Biochemist: The target is shikimate kinase from Bacillales: MDQRTSKIVLVGFMGTGKSTVSRLLAEQLGWSRYDSDEVIEETEGKISKLFETYGEAGFRDIESKVLVSLLEAKESSVIATGGGCVLMEHNREFMLKHGFVVALTADAEHIIERVKSDTSRPLLQGDIAANVHRIMEQRKHAYDFAHLRLNTTSLTPQQAADMIMKALQDK

The starting binder is a nanobody: QVQLQESGGGLVEAGGSLRLSCLGSGLTDSLEAMGWFRQAPGKEREFVASIWRRDGSTNYADSVKGRFTISRDNAKNTVYLQMSSLKPEDTAVYYCAGLFLNGPEVWGQGTQVTVSS

The predicted pose of the binder on its target:
Amino acid sequence: MDQRTSKIVLVGFMGTGKSTVSRLLAEQLGWSRYDSDEVIEETEGKISKLFETYGEAGFRDIESKVLVSLLEAKESSVIATGGGCVLMEHNREFMLKHGFVVALTADAEHIIERVKSDTSRPLLQGDIAANVHRIMEQRKHAYDFAHLRLNTTSLTPQQAADMIMKALQDK
Amino acid sequence: QVQLQESGGGLVEAGGSLRLSCLGSGLTDSLEAMGWFRQAPGKEREFVASIWRRDGSTNYADSVKGRFTISRDNAKNTVYLQMSSLKPEDTAVYYCAGLFLNGPEVWGQGTQVTVSS
Repeated sequence: MDQRTSKIVLVGFMGTGKSTVSRLLAEQLGWSRYDSDEVIEETEGKISKLFETYGEAGFRDIESKVLVSLLEAKESSVIATGGGCVLMEHNREFMLKHGFVVALTADAEHIIERVKSDTSRPLLQGDIAANVHRIMEQRKHAYDFAHLRLNTTSLTPQQAADMIMKALQDK
Repeated sequence: QVQLQESGGGLVEAGGSLRLSCLGSGLTDSLEAMGWFRQAPGKEREFVASIWRRDGSTNYADSVKGRFTISRDNAKNTVYLQMSSLKPEDTAVYYCAGLFLNGPEVWGQGTQVTVSS
């Protein structure tokens, strides 16, 4: 069996719907659902503390080990990834080897609207629109490696999940 | 380790000035922005000012525009908040924060600013 048929990996910018779409996909497939940041925090501790204690490089090593563990597990699963998972080349290669990688994107206005209510990133305050545009420009090519890129701006989460399911079957 | 340390707080009379400093250690090229927040007793923490690393853009809360200036000294890994025309309403604990690309926000321990009438 092709390992890509037993794992779906969602990558993408904040506010693109990874959490909701991953849940719907897992429900429709009867698969487990994981969020890599949640697994890090359950098994290793608070991400902010890990970052402060071990620095960025140490945190990226922990992040990679958790990602590898999720991808190597025998159970079928949908994995929503933290934004940093795409930064390291070996993470990208491992995702492509073990799963069907879907990048969720959205237009800046859609992301800005979602971010307005997110209290986890207070430094985006002040000029949310300018700050979101700045980060999106820096990341415009970060998701090019994915098997499928899907713009969710005009899609419901269920429509996005349906399109991913169709793309998976057409493999 | 990544750490932010504030200094420069204290007691000042209304109309006076203070300069807060935030020294960063363990900072990496993924740092996108640094900024200042404040929390007065019994209130929620609020945004004061930010400065973005790549383009130097600054943002200010409406309540401090024209009175506060944020600046950065890249050689010292330090961000400053120059506060002028201070008012009793500016009394708060001031926190430094850093935003890392694809990482958490990192916070300092805070420094008290008290403005007396």

Where does it sit?

Structural biologist: Its CDR3 loop lies between the target's helical patch around Phe51 and its Arg121 to Leu124 stretch, reaching Gly83, Gly84 and Leu87. CDR2 meets the target helix bearing Arg134 and Gln138, while CDR1 hydrogen-bonds to target Glu56. Numbering is sequential along each chain, with no antibody scheme. These structures and binding effects, however believable, are computed rather than measured.

Biochemist: What happens in the first candidate, binder Asp55 to Val?

Structural biologist: Asp55, in CDR2, rests against target Arg134 and forms a salt bridge with it. Predicted affinity falls with valine, so the starting design stays. No reliable pose emerges, but the likely cost is losing the negative charge that pairs with the arginine.

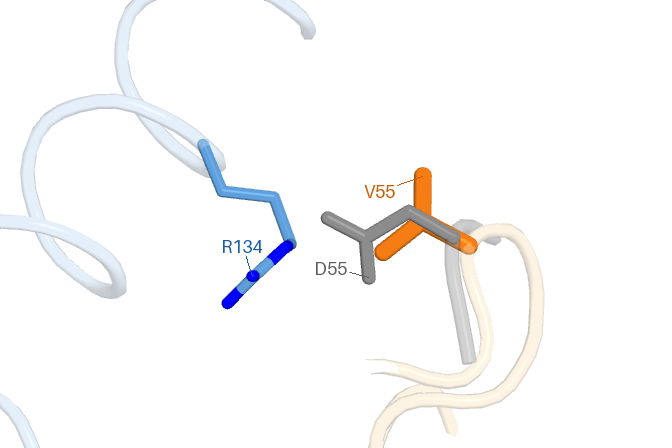
Binder Asp55 to Val, with the old side chain in gray, the new one in orange and target Arg134 in blue. Each close-up shows one of several predicted models, with close polar atoms joined by dashes; the text counts only contacts that most of the models share.

Biochemist: And binder Pro104 to Asn?

Structural biologist: This CDR3 proline nestles against target Ile47, Ser48 and Phe51. The mutation is predicted to be very damaging. The binder's placement becomes uncertain, so I can only infer that a rigid, nonpolar ring suits this largely greasy patch better than a flexible amide.

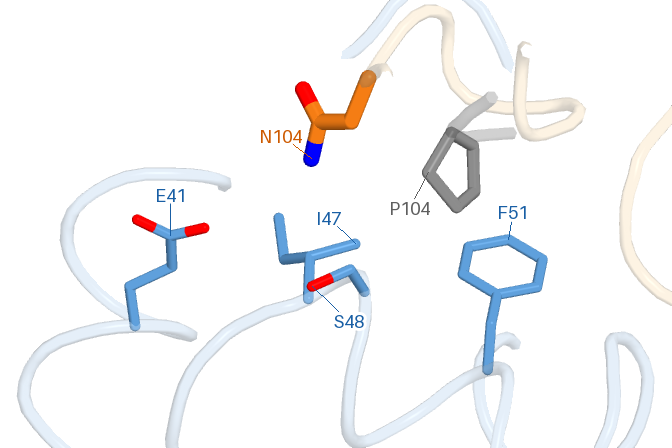
Binder Pro104 to Asn, with target Glu41, Ile47, Ser48 and Phe51.

Biochemist: What about Ala33 to Phe, in the binder's CDR1?

Structural biologist: Ala33 only grazes target Leu123. Phenylalanine is predicted to diminish binding sharply. There is no trustworthy structure to inspect, but a ring that large may not fit where a methyl group sat.

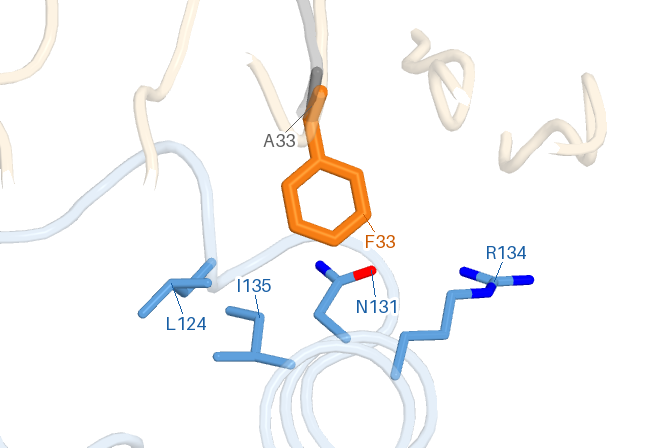
Binder Ala33 to Phe, with target Leu124, Asn131, Arg134 and Ile135.

Biochemist: How does binder Asn102 to Gly fare?

Structural biologist: Asn102, in CDR3, lies against target Gly83, Gly84 and Leu87. It hydrogen-bonds to target Arg139 and, through its backbone, to target Arg60. Predicted affinity falls steeply with glycine, and no dependable pose is found. Removing the side chain probably leaves that surface uncovered and loosens the loop.

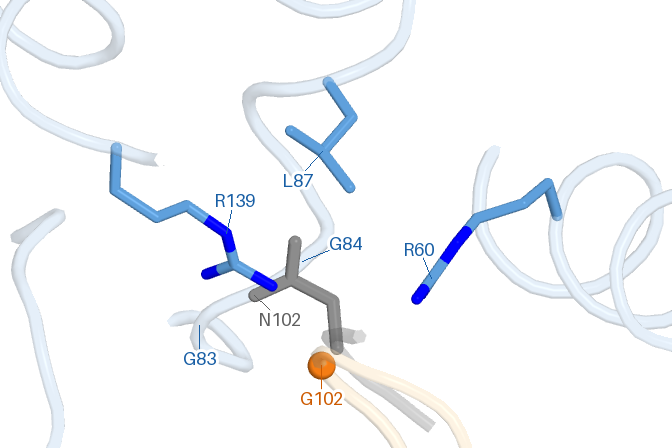
Binder Asn102 to Gly, with target Arg60, Gly83, Gly84, Leu87 and Arg139.

Biochemist: What does binder Val106 to Leu do?

Structural biologist: Val106, also in CDR3, contacts target Phe51. Leucine is predicted to boost binding greatly, making this the best design so far. It keeps that contact and also reaches target Ser48 and Glu52. The longer nonpolar side chain probably covers more of the helix face.

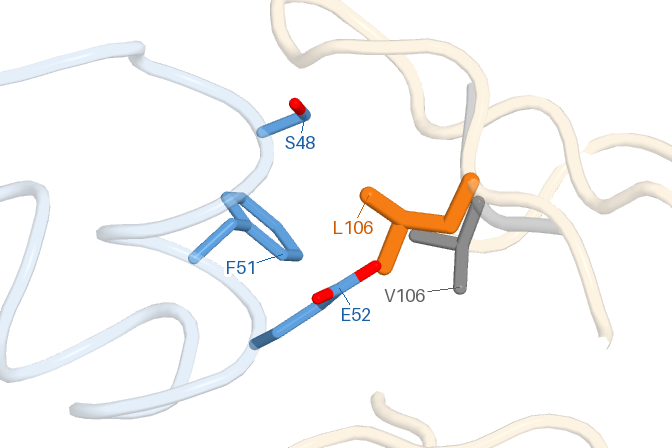
Binder Val106 to Leu, with target Ser48, Phe51 and Glu52.

Biochemist: With Leu106 carried forward, what about binder Asn59 to Phe?

Structural biologist: Asn59, in CDR2, sits against target Gly126. Predicted affinity falls, so the asparagine stays. The phenylalanine lies on target Asp127 instead, and binder Asp55 loses its packing against target Arg134. A bulky ring may be a poor partner for this polar loop, and may shift nearby CDR2 residues.

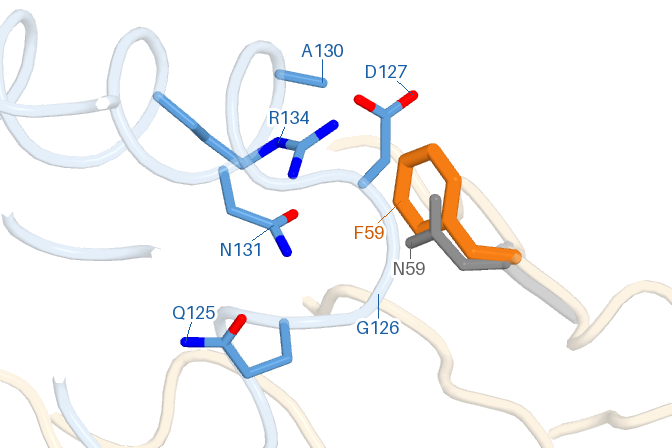
Binder Asn59 to Phe, with target residues including Gly126, Asp127 and Arg134.

Biochemist: And Ser57 to Ala, in the same binder loop?

Structural biologist: Ser57 hydrogen-bonds to target Arg134. The mutation is predicted to be advantageous, and it joins Leu106 in the best design so far. Alanine hardly touches the arginine, so the contacts don't explain the gain. Possibly the serine's hydrogen bond does not repay the cost of taking its hydroxyl out of water.

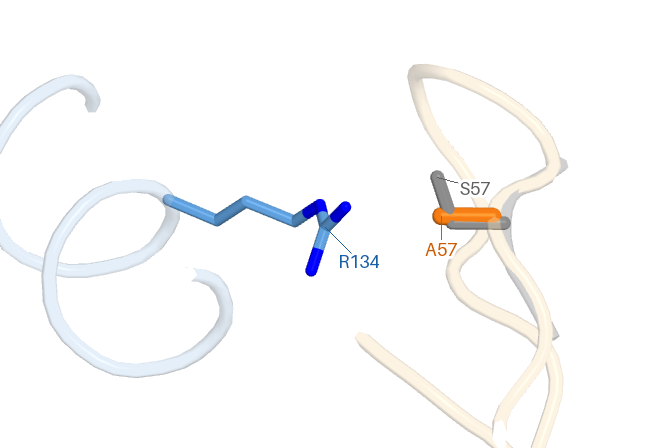
Binder Ser57 to Ala, with target Arg134.

Biochemist: What if the binder keeps Ala57 and takes Leu106 to Val?

Structural biologist: Leu106 spans target Ser48, Phe51 and Glu52. With valine back, predicted affinity falls a long way, so leucine is retained. Valine here merely brushes target Glu52, which supports the idea that leucine's extra reach matters, with either serine or alanine at binder position 57.

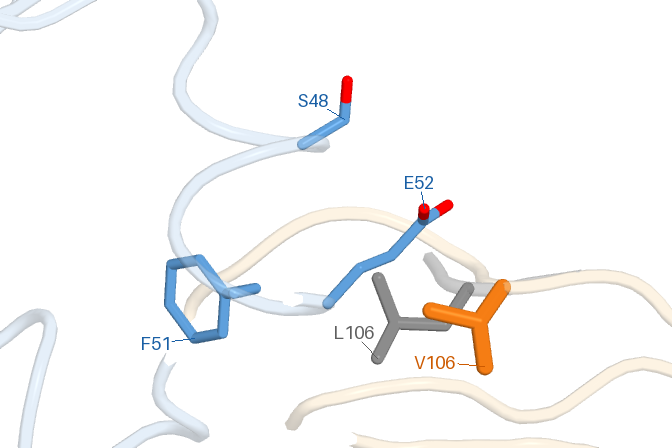
Binder Leu106 to Val, with target Ser48, Phe51 and Glu52.

Biochemist: What is the prediction for binder Phe100 to Gly?

Structural biologist: Phe100, in CDR3, leans on target Phe51. The mutation is predicted to be severely damaging. Glycine makes only a glancing contact with target Leu123. Elsewhere, binder Phe37 and Ala97 lose their packing on that leucine, binder Trp52 shifts to it from target Leu124, and binder Glu32 meets it too. Binder Asn59 gains a hydrogen bond to target Asn131. The ring likely both supplies an aromatic contact and helps hold the surrounding interface in place.

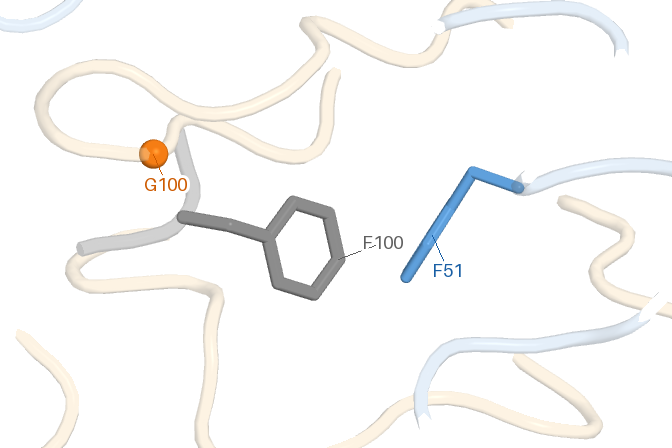
Binder Phe100 to Gly, with target Phe51.

Biochemist: How about binder Asn102 to Pro?

Structural biologist: In the best design so far, Asn102 contacts target Gly83, Gly84, Leu87 and Arg139, and still makes its hydrogen bonds to Arg60 and Arg139. Predicted affinity rises with proline, which is carried forward. It keeps the backbone bond to target Arg60 and the packing on Gly83, Gly84 and Leu87, but gives up Arg139. Binder Leu101 trades packing on target Arg139 for Arg121, binder Leu99 gains target Leu124, and binder Phe47 gains target Gly126.

Taken with the glycine result, this suggests that filling the space and restraining the loop count for more than the asparagine's bond to Arg139.

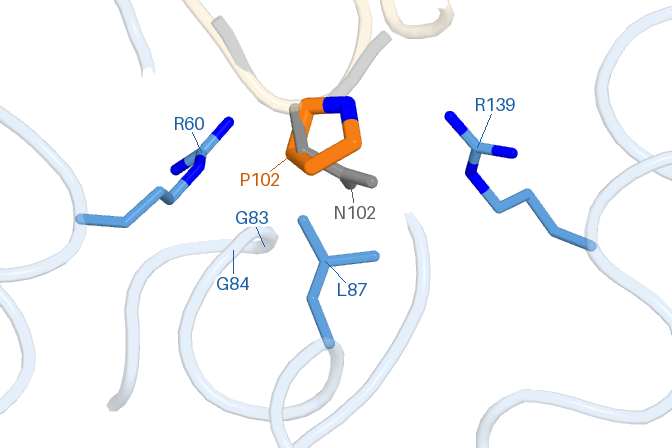
Binder Asn102 to Pro, with target Arg60, Gly83, Gly84, Leu87 and Arg139.

Biochemist: On that background, what does binder Met34 to Asp do?

Structural biologist: Met34, in CDR1, has only a marginal contact with target Leu123. Aspartate is predicted to be tolerated, with no clear gain, and is not kept. Its contact is just as marginal, although binder Asn59 loses a hydrogen bond to the backbone of target Asp127. Position 34 seems to add little to the interface directly.

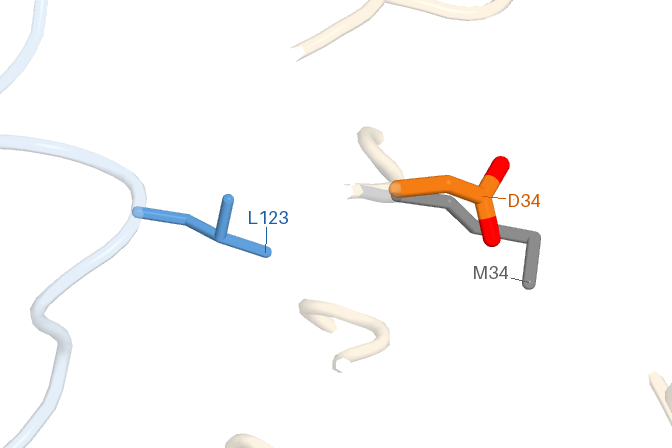
Binder Met34 to Asp, with target Leu123.

Biochemist: And the candidate with binder Leu106 to Asn?

Structural biologist: At this stage Leu106 rests on target Ser48 and Glu52. Asparagine is predicted to diminish binding greatly, and the complex cannot be modelled with confidence. Asparagine is near leucine in size but polar, whereas valine is nonpolar but shorter, so the position appears to need both reach and nonpolar character.

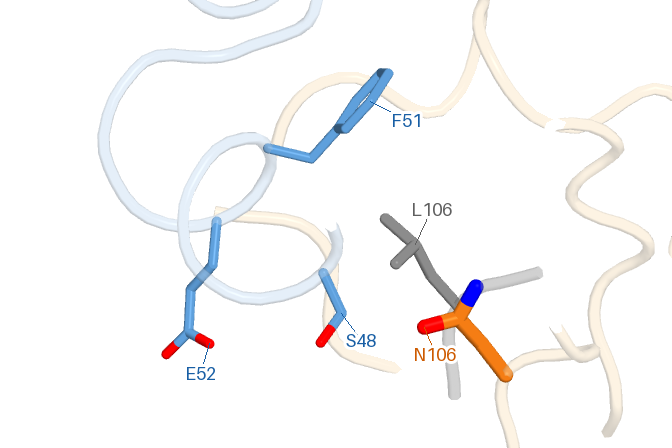
Binder Leu106 to Asn, with target Ser48, Phe51 and Glu52.

Biochemist: What comes of binder Arg54 to Glu?

Structural biologist: Arg54, in CDR2, lies along target Gln138 and hydrogen-bonds to it. Predicted affinity is essentially unchanged, and arginine stays. Glutamate scarcely reaches Gln138. Since neither weakening that contact nor reversing the charge seems to register, the interaction is probably peripheral.

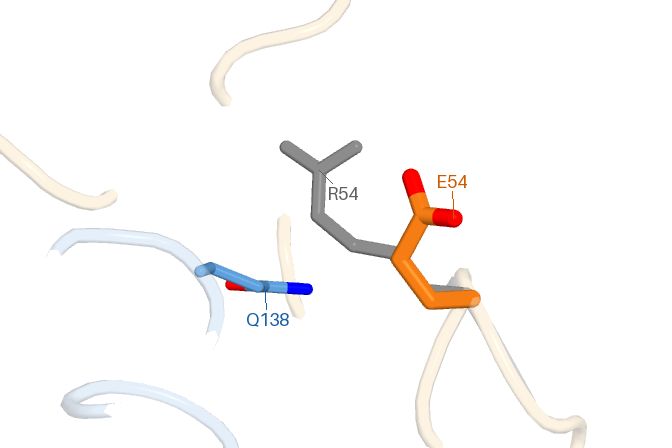
Binder Arg54 to Glu, with target Gln138.

Biochemist: What about binder Gly103 to Asn?

Structural biologist: This CDR3 glycine lightly touches target Phe51, Arg60 and Arg121. The mutation is predicted to be damaging and is dropped. Asparagine skims target Asp37, Ile47, Phe51, Phe59 and Arg60 without settling on any. Binder Pro102 gains a backbone hydrogen bond to target Arg121, but binder Leu99 loses its packing on target Arg121 and Leu124, as does binder Phe47 on target Gly126. Making room for a side chain probably nudges the loop out of position.

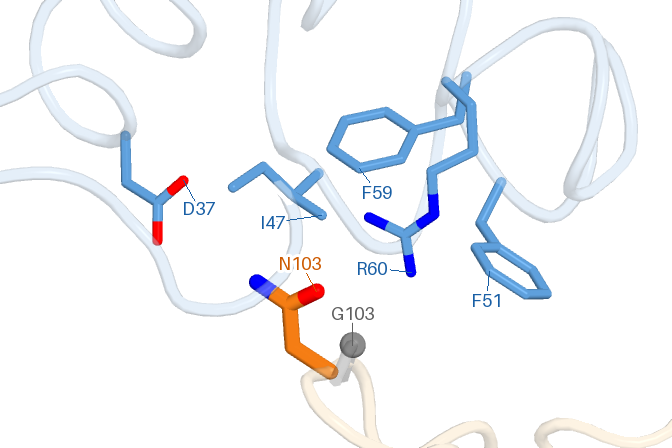
Binder Gly103 to Asn, with target Asp37, Ile47, Phe51, Phe59 and Arg60.

Biochemist: And binder Glu32 to Lys?

Structural biologist: Glu32, in CDR1, hydrogen-bonds to target Gln138 in the starting design, but only grazes it in the best design so far. Predicted affinity falls sharply. The binder adopts a different pose, in which lysine has no consistent target contact. So faint an original contact doesn't explain the loss, though a positive charge may be unwelcome near the target's arginine-rich surface.

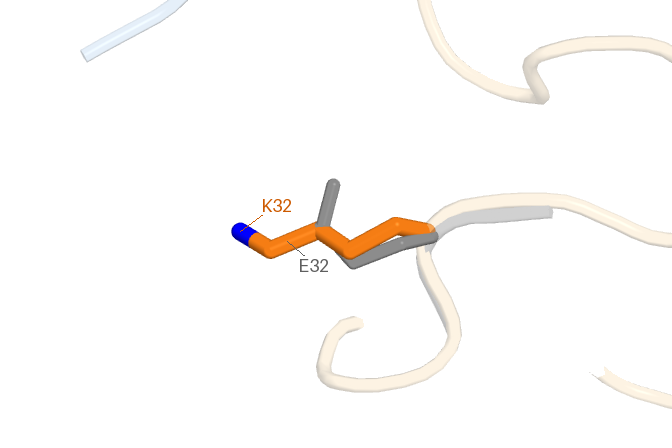
Binder Glu32 to Lys, with the old binder laid onto the new pose and no target residue near enough to draw.

Biochemist: Which design is best overall?

Structural biologist: The binder carrying Ser57 to Ala, Asn102 to Pro and Val106 to Leu: QVQLQESGGGLVEAGGSLRLSCLGSGLTDSLEAMGWFRQAPGKEREFVASIWRRDGATNYADSVKGRFTISRDNAKNTVYLQMSSLKPEDTAVYYCAGLFLPGPELWGQGTQVTVSS

Its predicted binding is far better than that of the starting design, and its interface is modelled with confidence.

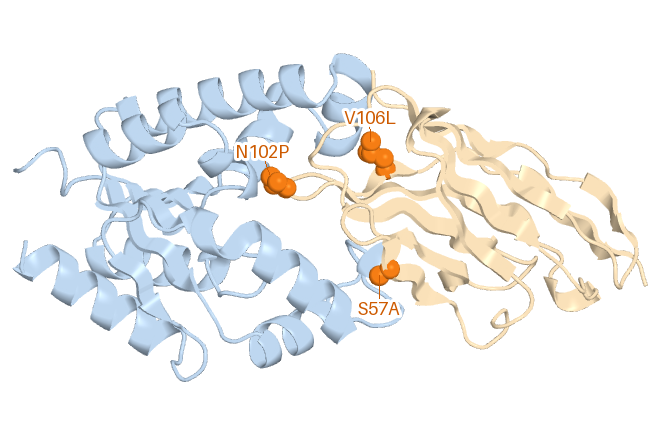
The whole final complex, with the target in pale blue, the binder in pale orange and the side chains of binder Ala57, Pro102 and Leu106 as orange spheres.

Biochemist: So what does this target want from a binder?

Structural biologist: The predictions favor a well-shaped, largely nonpolar CDR3. Against the target's Ile47 to Glu52 patch, that means an aromatic ring at binder position 100, proline at 104 and leucine's nonpolar reach at 106. Proline at 102 suits the target surface of Gly83, Gly84 and Leu87, with glycine preferred to asparagine at binder position 103.

In CDR2, they favor an acidic residue at 55 facing target Arg134, alanine over serine at 57, and asparagine over a bulky ring at 59. Binder Trp52, Leu99, Leu101 and Glu105 also make broad modelled contacts, though no candidate tests them. Binder positions 34 and 54 tolerate the one substitution tried at each.

The predictions argue against glycine at binder position 100 or 102, a polar amide at 104 or 106, a shorter side chain at 106, bulk at 33 and a positive charge at 32.